An arginine stands out on one strand of this binding site, a positive charge with leucines and a phenylalanine for neighbours. It belongs to the target, a pyridoxamine 5'-phosphate oxidase family protein from Actinomycetota. The binder is a 116-residue nanobody, numbered sequentially rather than by an antibody scheme. All structures and effects on binding are computed, and none has been tested experimentally.

Target sequence: MSIAVELSDLPDTLAPYPWGYLVTVGPDLRAHVLAVPTRFLGGTFLFEAGRSTRANAAARPEVTLVFPPIEPHGYSLLVDGSAVVHDAHIEVRPSTAVLHRPAITASE

Starting binder and first lead: QLQLVESGGGLVQAGGSLRLSCTASGSLYDMGWFRQGPGKEREFVAVIGGFGTTIYYVDSVKGRFTISRDNAKNTLYLQMNSLKSEDTAVYYCAATDSPRDYKPYWGKGTRVTVSS

## Variant 1

Binder R100 only grazes the target, while K103 touches target P11 and forms a salt bridge with target D12. What follows from R to Y at position 100 and K to Y at position 103?

Result: Predicted binding is weaker, with no reliable bound structure. Losing the charge pair may contribute, but the two mutations cannot be separated.

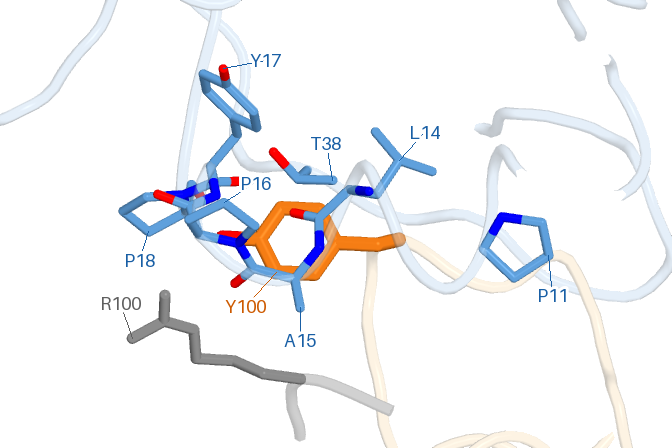
R to Y at position 100, overlaid on the lead's pose, with the old side chain gray, the new one orange and target residues including A15, Y17 and P18 blue. Here and below, any dashes link polar atoms that lie close in one sampled model; the description keeps to bonds found in a majority of the models.

## Variant 2

Binder V47 rests against target L41 and L46, and binder Y102 against target P11, L14, A15, T38 and F40. How do V to Y at position 47 and Y to T at position 102 fare?

Result: Predicted affinity decreases, and the binder's placement is uncertain. Crowding at 47 or lost nonpolar contact at 102 could be responsible.

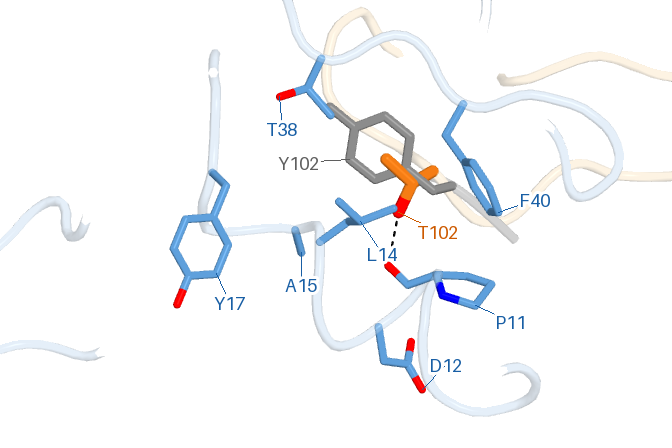
Y to T at position 102, near target P11, L14 and F40.

## Variant 3

Binder D30 forms a salt bridge with the site's arginine, target R39. What does D to N at position 30 do?

Result: Predicted binding is reduced, without a dependable pose. Asparagine is similar in size but neutral, suggesting that the charge matters here.

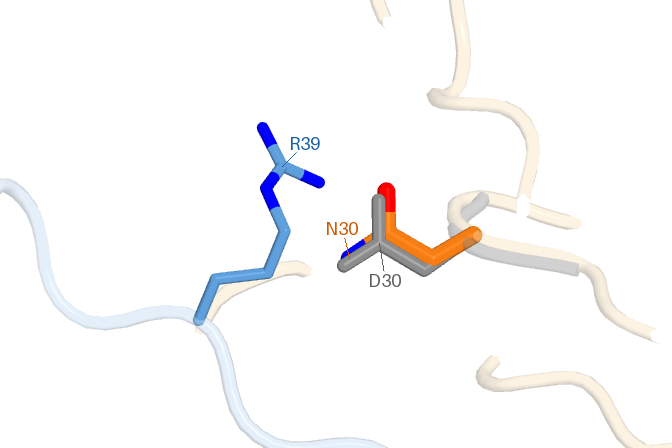
D to N at position 30, overlaid on the lead's pose beside target R39.

## Variant 4

Binder A94 brushes target L41, and binder K103 meets target P11 and D12. What about A to W at position 94 with K to M at position 103?

Result: The pair weakens predicted binding and leaves the contacts unresolved. Either tryptophan's bulk or the missing charge might explain it.

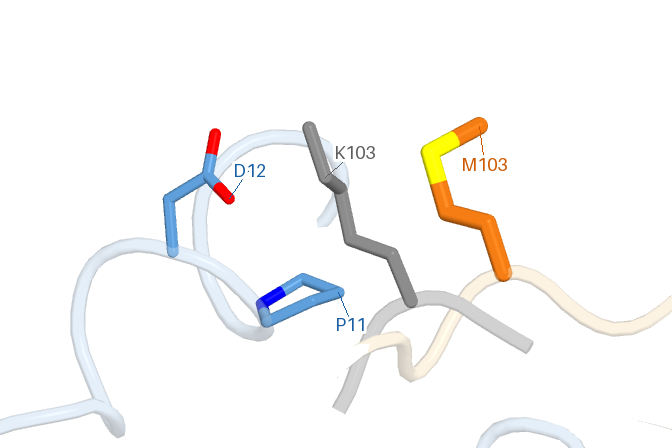
K to M at position 103, near target P11 and D12.

## Variant 5

Binder S98 has no lasting target contact, and R100 skims target A15, Y17 and P18. What comes of S to R at position 98 and R to G at position 100?

Result: Predicted affinity decreases. No clear pose emerges, and the sparse original contacts do not explain why.

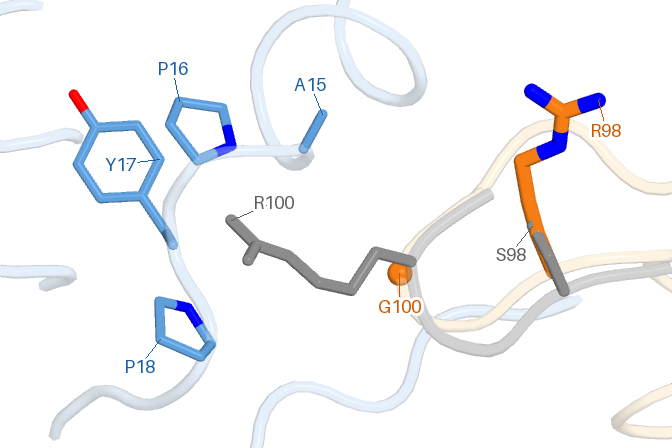
S to R at position 98 and R to G at position 100, overlaid on the lead's pose near target Y17 and P18.

## Variant 6

Binder A95 lightly touches target L41. How does A to M at position 95 compare?

Result: Predicted binding is weaker and the complex poorly defined, perhaps because methionine lacks room. The starting design remains the current lead.

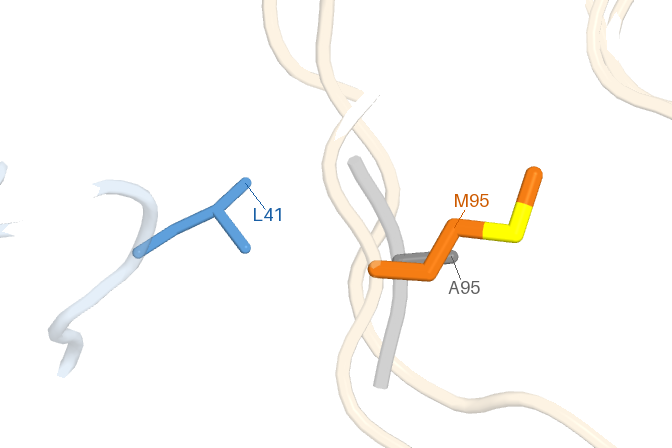
A to M at position 95, near target L41.

## Variant 7

Binder F51 makes no consistent contact with the target. What happens with F to D at position 51?

Result: Predicted affinity increases, making this the current lead. D51 forms a salt bridge with target R39, the likely source of the gain. Meanwhile binder P104 shifts from target L41 to P11, and binder K103 loses its bridge to target D12, which therefore seems dispensable.

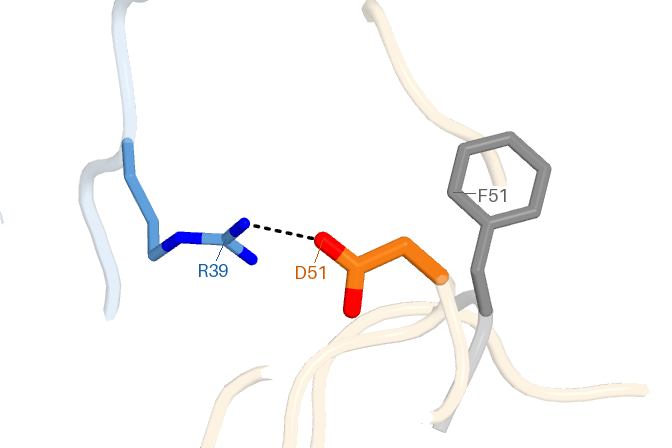
F to D at position 51, beside target R39.

## Variant 8

Binder P104 now lies against target P11. What is the effect of P to S at position 104?

Result: Predicted binding is much stronger, and the mutation is carried forward. S104 hydrogen-bonds to the backbone of target G42. That bond may contribute, or removing proline's rigid ring may simply let the binder settle against this target loop.

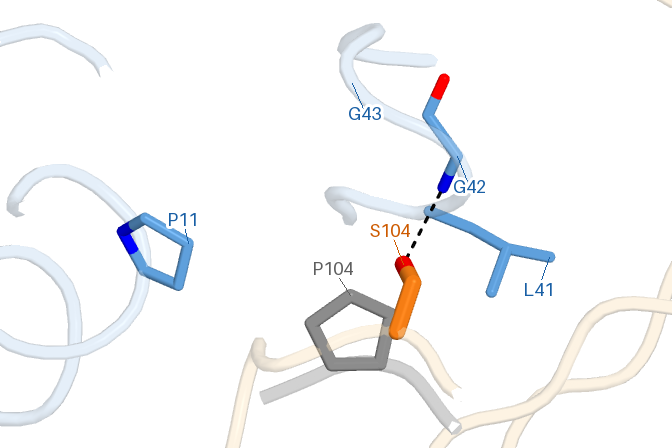
P to S at position 104, near target P11, L41 and G42.

## Variant 9

Binder T96 just reaches target F40 and L41. How does T to F at position 96 turn out?

Result: Predicted affinity decreases sharply, with no trustworthy placement. The neighbours are nonpolar, but the space is probably too tight for a ring.

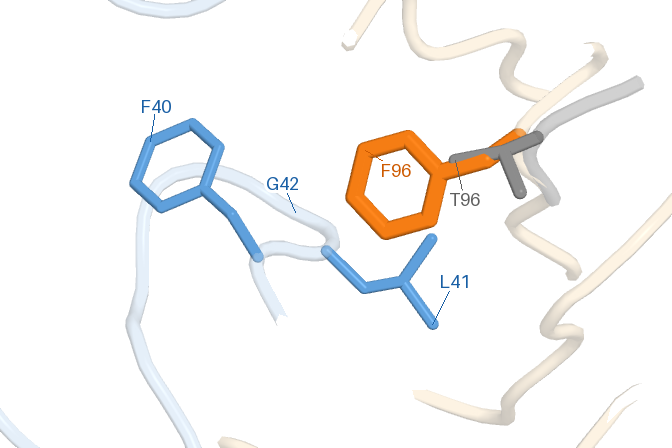
T to F at position 96, overlaid on the lead's pose near target F40 and L41.

## Variant 10

Binder G49 grazes target R39, while binder T53 has no regular partner. What do G to F at position 49 and T to G at position 53 bring?

Result: Predicted binding is improved, and both mutations join the current lead. F49 nestles against target R39, F40, L41 and L46, while G53 stays out of contact. Target R39 gains a hydrogen bond from binder Y56 and loses its bridge to binder D30. The ring plausibly fills a gap, though this variant alone cannot assign credit.

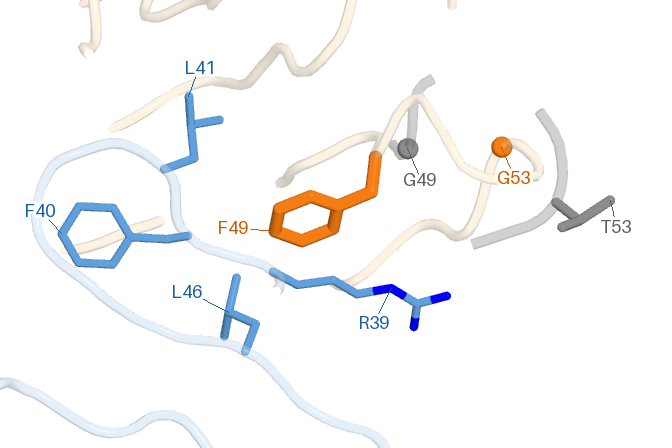
G to F at position 49 and T to G at position 53, with target R39, F40, L41 and L46.

## Variant 11

Binder F49 covers that patch around target L41, and binder K103 now only brushes target P11. What about F to Q at position 49 with K to W at position 103?

Result: Predicted binding is far weaker, and the pose is uncertain. Polar glutamine may suit the patch poorly, although tryptophan could also interfere.

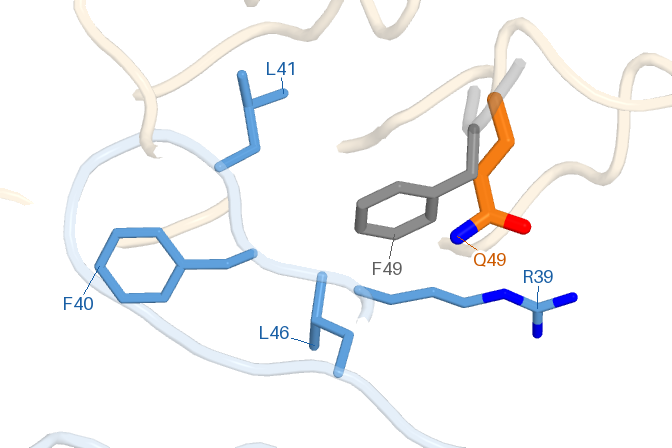
F to Q at position 49, overlaid on the lead's pose near target R39, L41 and L46.

## Variant 12

Binder R100 leans on target P18, and binder S104 bonds to the backbone of target G42. What follows from R to G at position 100 and S to A at position 104?

Result: Predicted binding is essentially unchanged, so the current lead stays. G100 and A104 make only glancing contact with target A15 and L41, respectively. The hydrogen bond is gone, suggesting that the earlier gain at 104 comes mainly from removing proline.

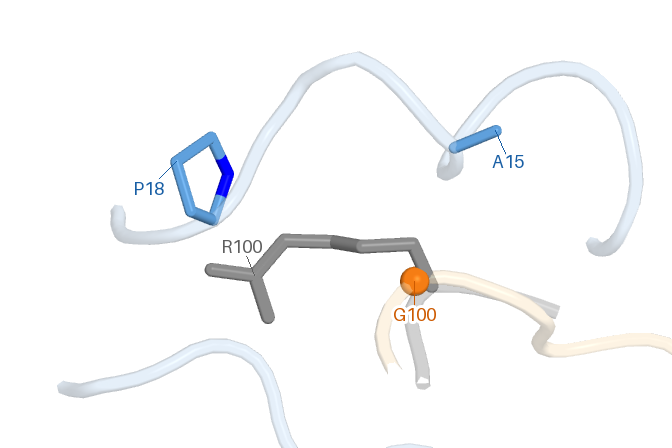
R to G at position 100, near target A15 and P18.

## Variant 13

Binder S104 still bonds to target G42 in the current lead. What does S to D at position 104 do?

Result: Predicted affinity holds about level, and serine is retained. Aspartate also bonds to that backbone, and its charge apparently adds little.

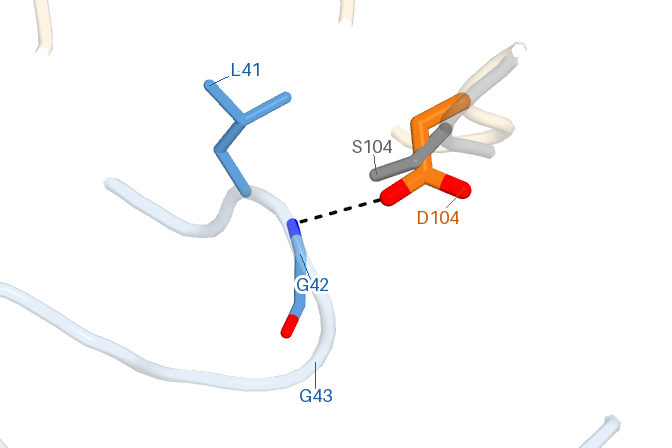
S to D at position 104, beside target L41, G42 and G43.

## Variant 14

Binder Y102 sits between target helix residues P11, L14 and A15 and target T38 and F40. How does Y to Q at position 102 fare?

Result: The mutation reduces predicted binding. Q102 reaches only target P11, and binder R100 loses target P18. A flexible polar chain probably cannot replace the broad ring.

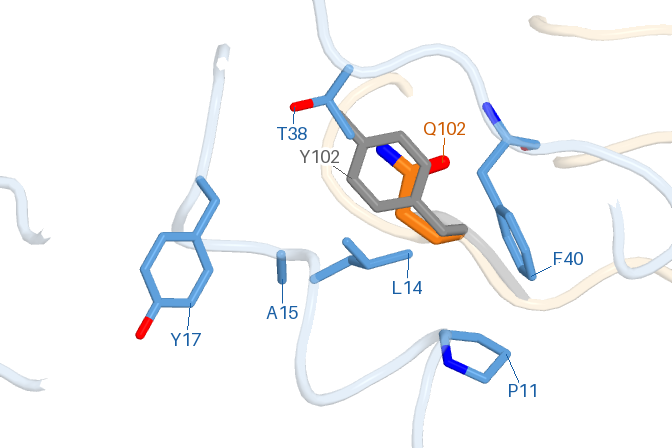
Y to Q at position 102, near target P11, L14 and F40.

## Variant 15

Binder L28 has no persistent target contact. What comes of L to T at position 28?

Result: Predicted binding is about the same, and the mutation is not kept. T28 also stays off the interface, which likely explains this. Elsewhere, binder A94 meets target L41, and binder D101 nears the similarly charged target D12.

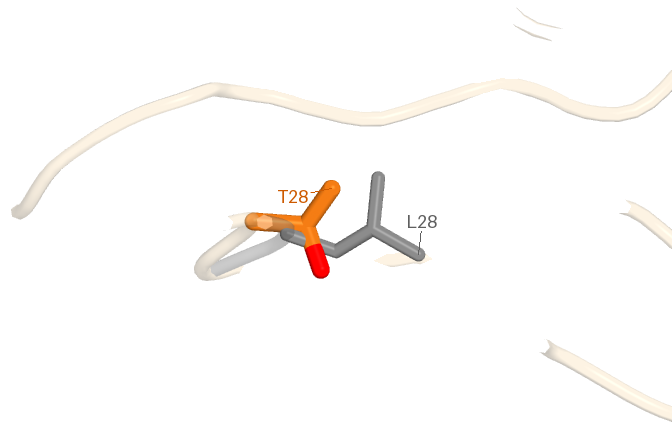
L to T at position 28, with no target residue close enough to draw.

## Variant 16

Binder Y56 contacts target L46, F47, E48 and H89, hydrogen-bonding to target R39 and the E48 backbone. Binder Y102 occupies its pocket beside the target helix. What happens with Y to T at position 56 and Y to V at position 102?

Result: Predicted affinity decreases greatly. T56 touches and hydrogen-bonds to target H89 alone, while V102 keeps only target P11 and L14. Both smaller side chains cover less surface, so both may contribute.

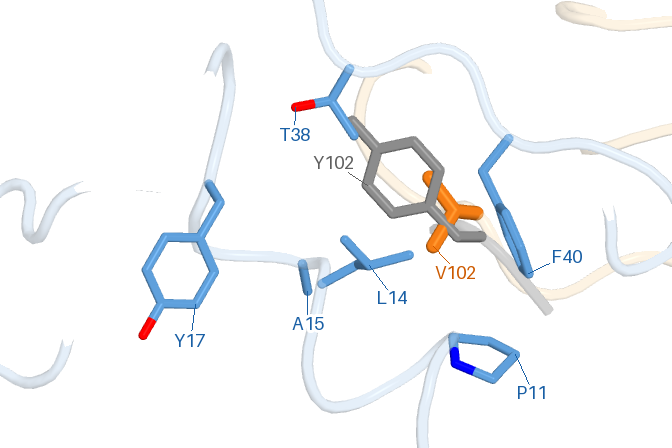
Y to V at position 102, near target P11, L14 and F40.

## Variant 17

Binder Y102 spans target P11, L14, A15, T38 and F40. How does Y to F at position 102 compare?

Result: There is little change in predicted binding, and tyrosine stays. F102 preserves all those contacts, implying that the ring matters more than the hydroxyl.

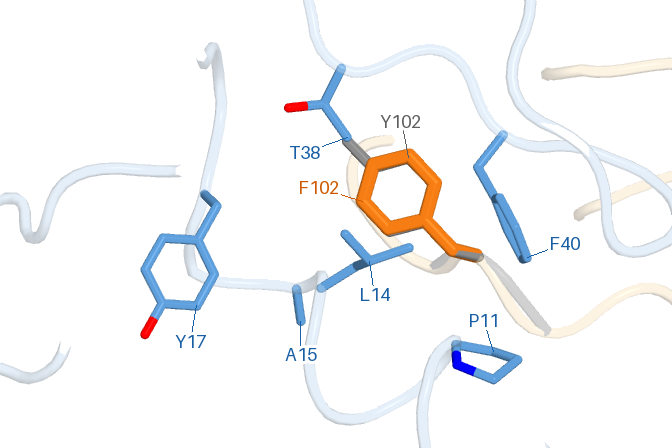
Y to F at position 102, near target P11, L14 and F40.

## Variant 18

Binder F49 lies across target R39, F40, L41 and L46. What is the effect of F to L at position 49?

Result: Predicted binding is weaker. L49 retains only target R39, while binder T54 loses target R39 and binder Y56 loses target F47. Leucine is nonpolar too, so the ring's reach and shape appear to count.

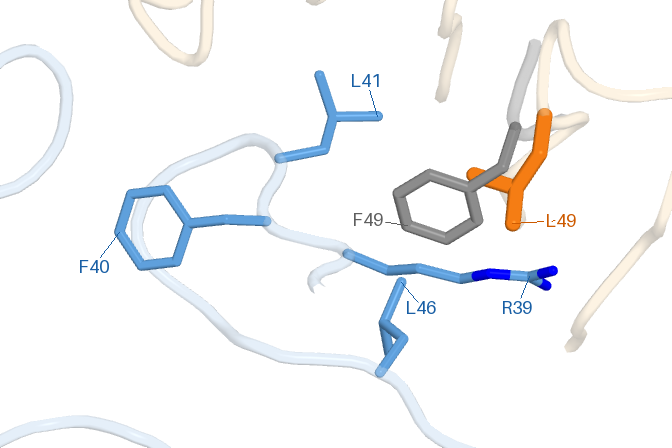
F to L at position 49, near target R39, F40, L41 and L46.

## What the target wants

Variant 10 is the best design overall, with far stronger predicted binding than the start. It carries G to F at position 49, F to D at position 51, T to G at position 53 and P to S at position 104.

Final sequence: QLQLVESGGGLVQAGGSLRLSCTASGSLYDMGWFRQGPGKEREFVAVIFGDGGTIYYVDSVKGRFTISRDNAKNTLYLQMNSLKSEDTAVYYCAATDSPRDYKSYWGKGTRVTVSS

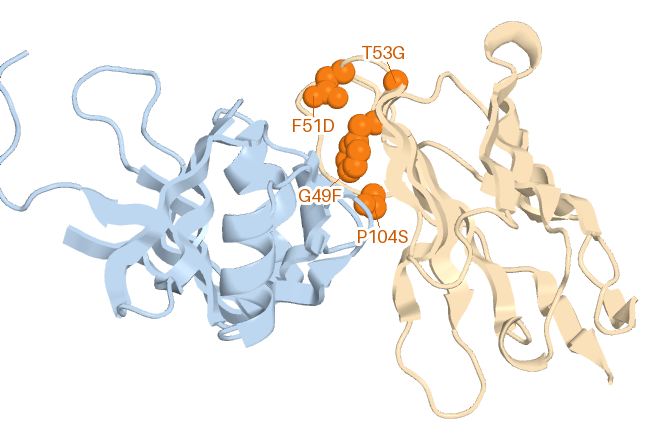
The final complex, with the target pale blue, the binder pale orange and side chains that differ from the start as orange spheres.

The predictions favor aromatic rings at two binder positions: phenylalanine at 49, over target L41 and L46, and tyrosine or phenylalanine at 102, between the target helix and F40. They also favor aspartate at 51 to pair with target R39, which binder T54 and Y56 hydrogen-bond to as well. Y56 contacts the target broadly, though it is never mutated alone. Binder F34, F44, V47 and W106 extend the nonpolar face, while D59 and K62 engage target H86 and D87.

At binder position 104, serine, aspartate and probably alanine all suit the target G42 loop. The predictions argue against proline there, against bulky side chains at 95 and 96, and against trading the rings at 49 and 102 for smaller, nonaromatic side chains.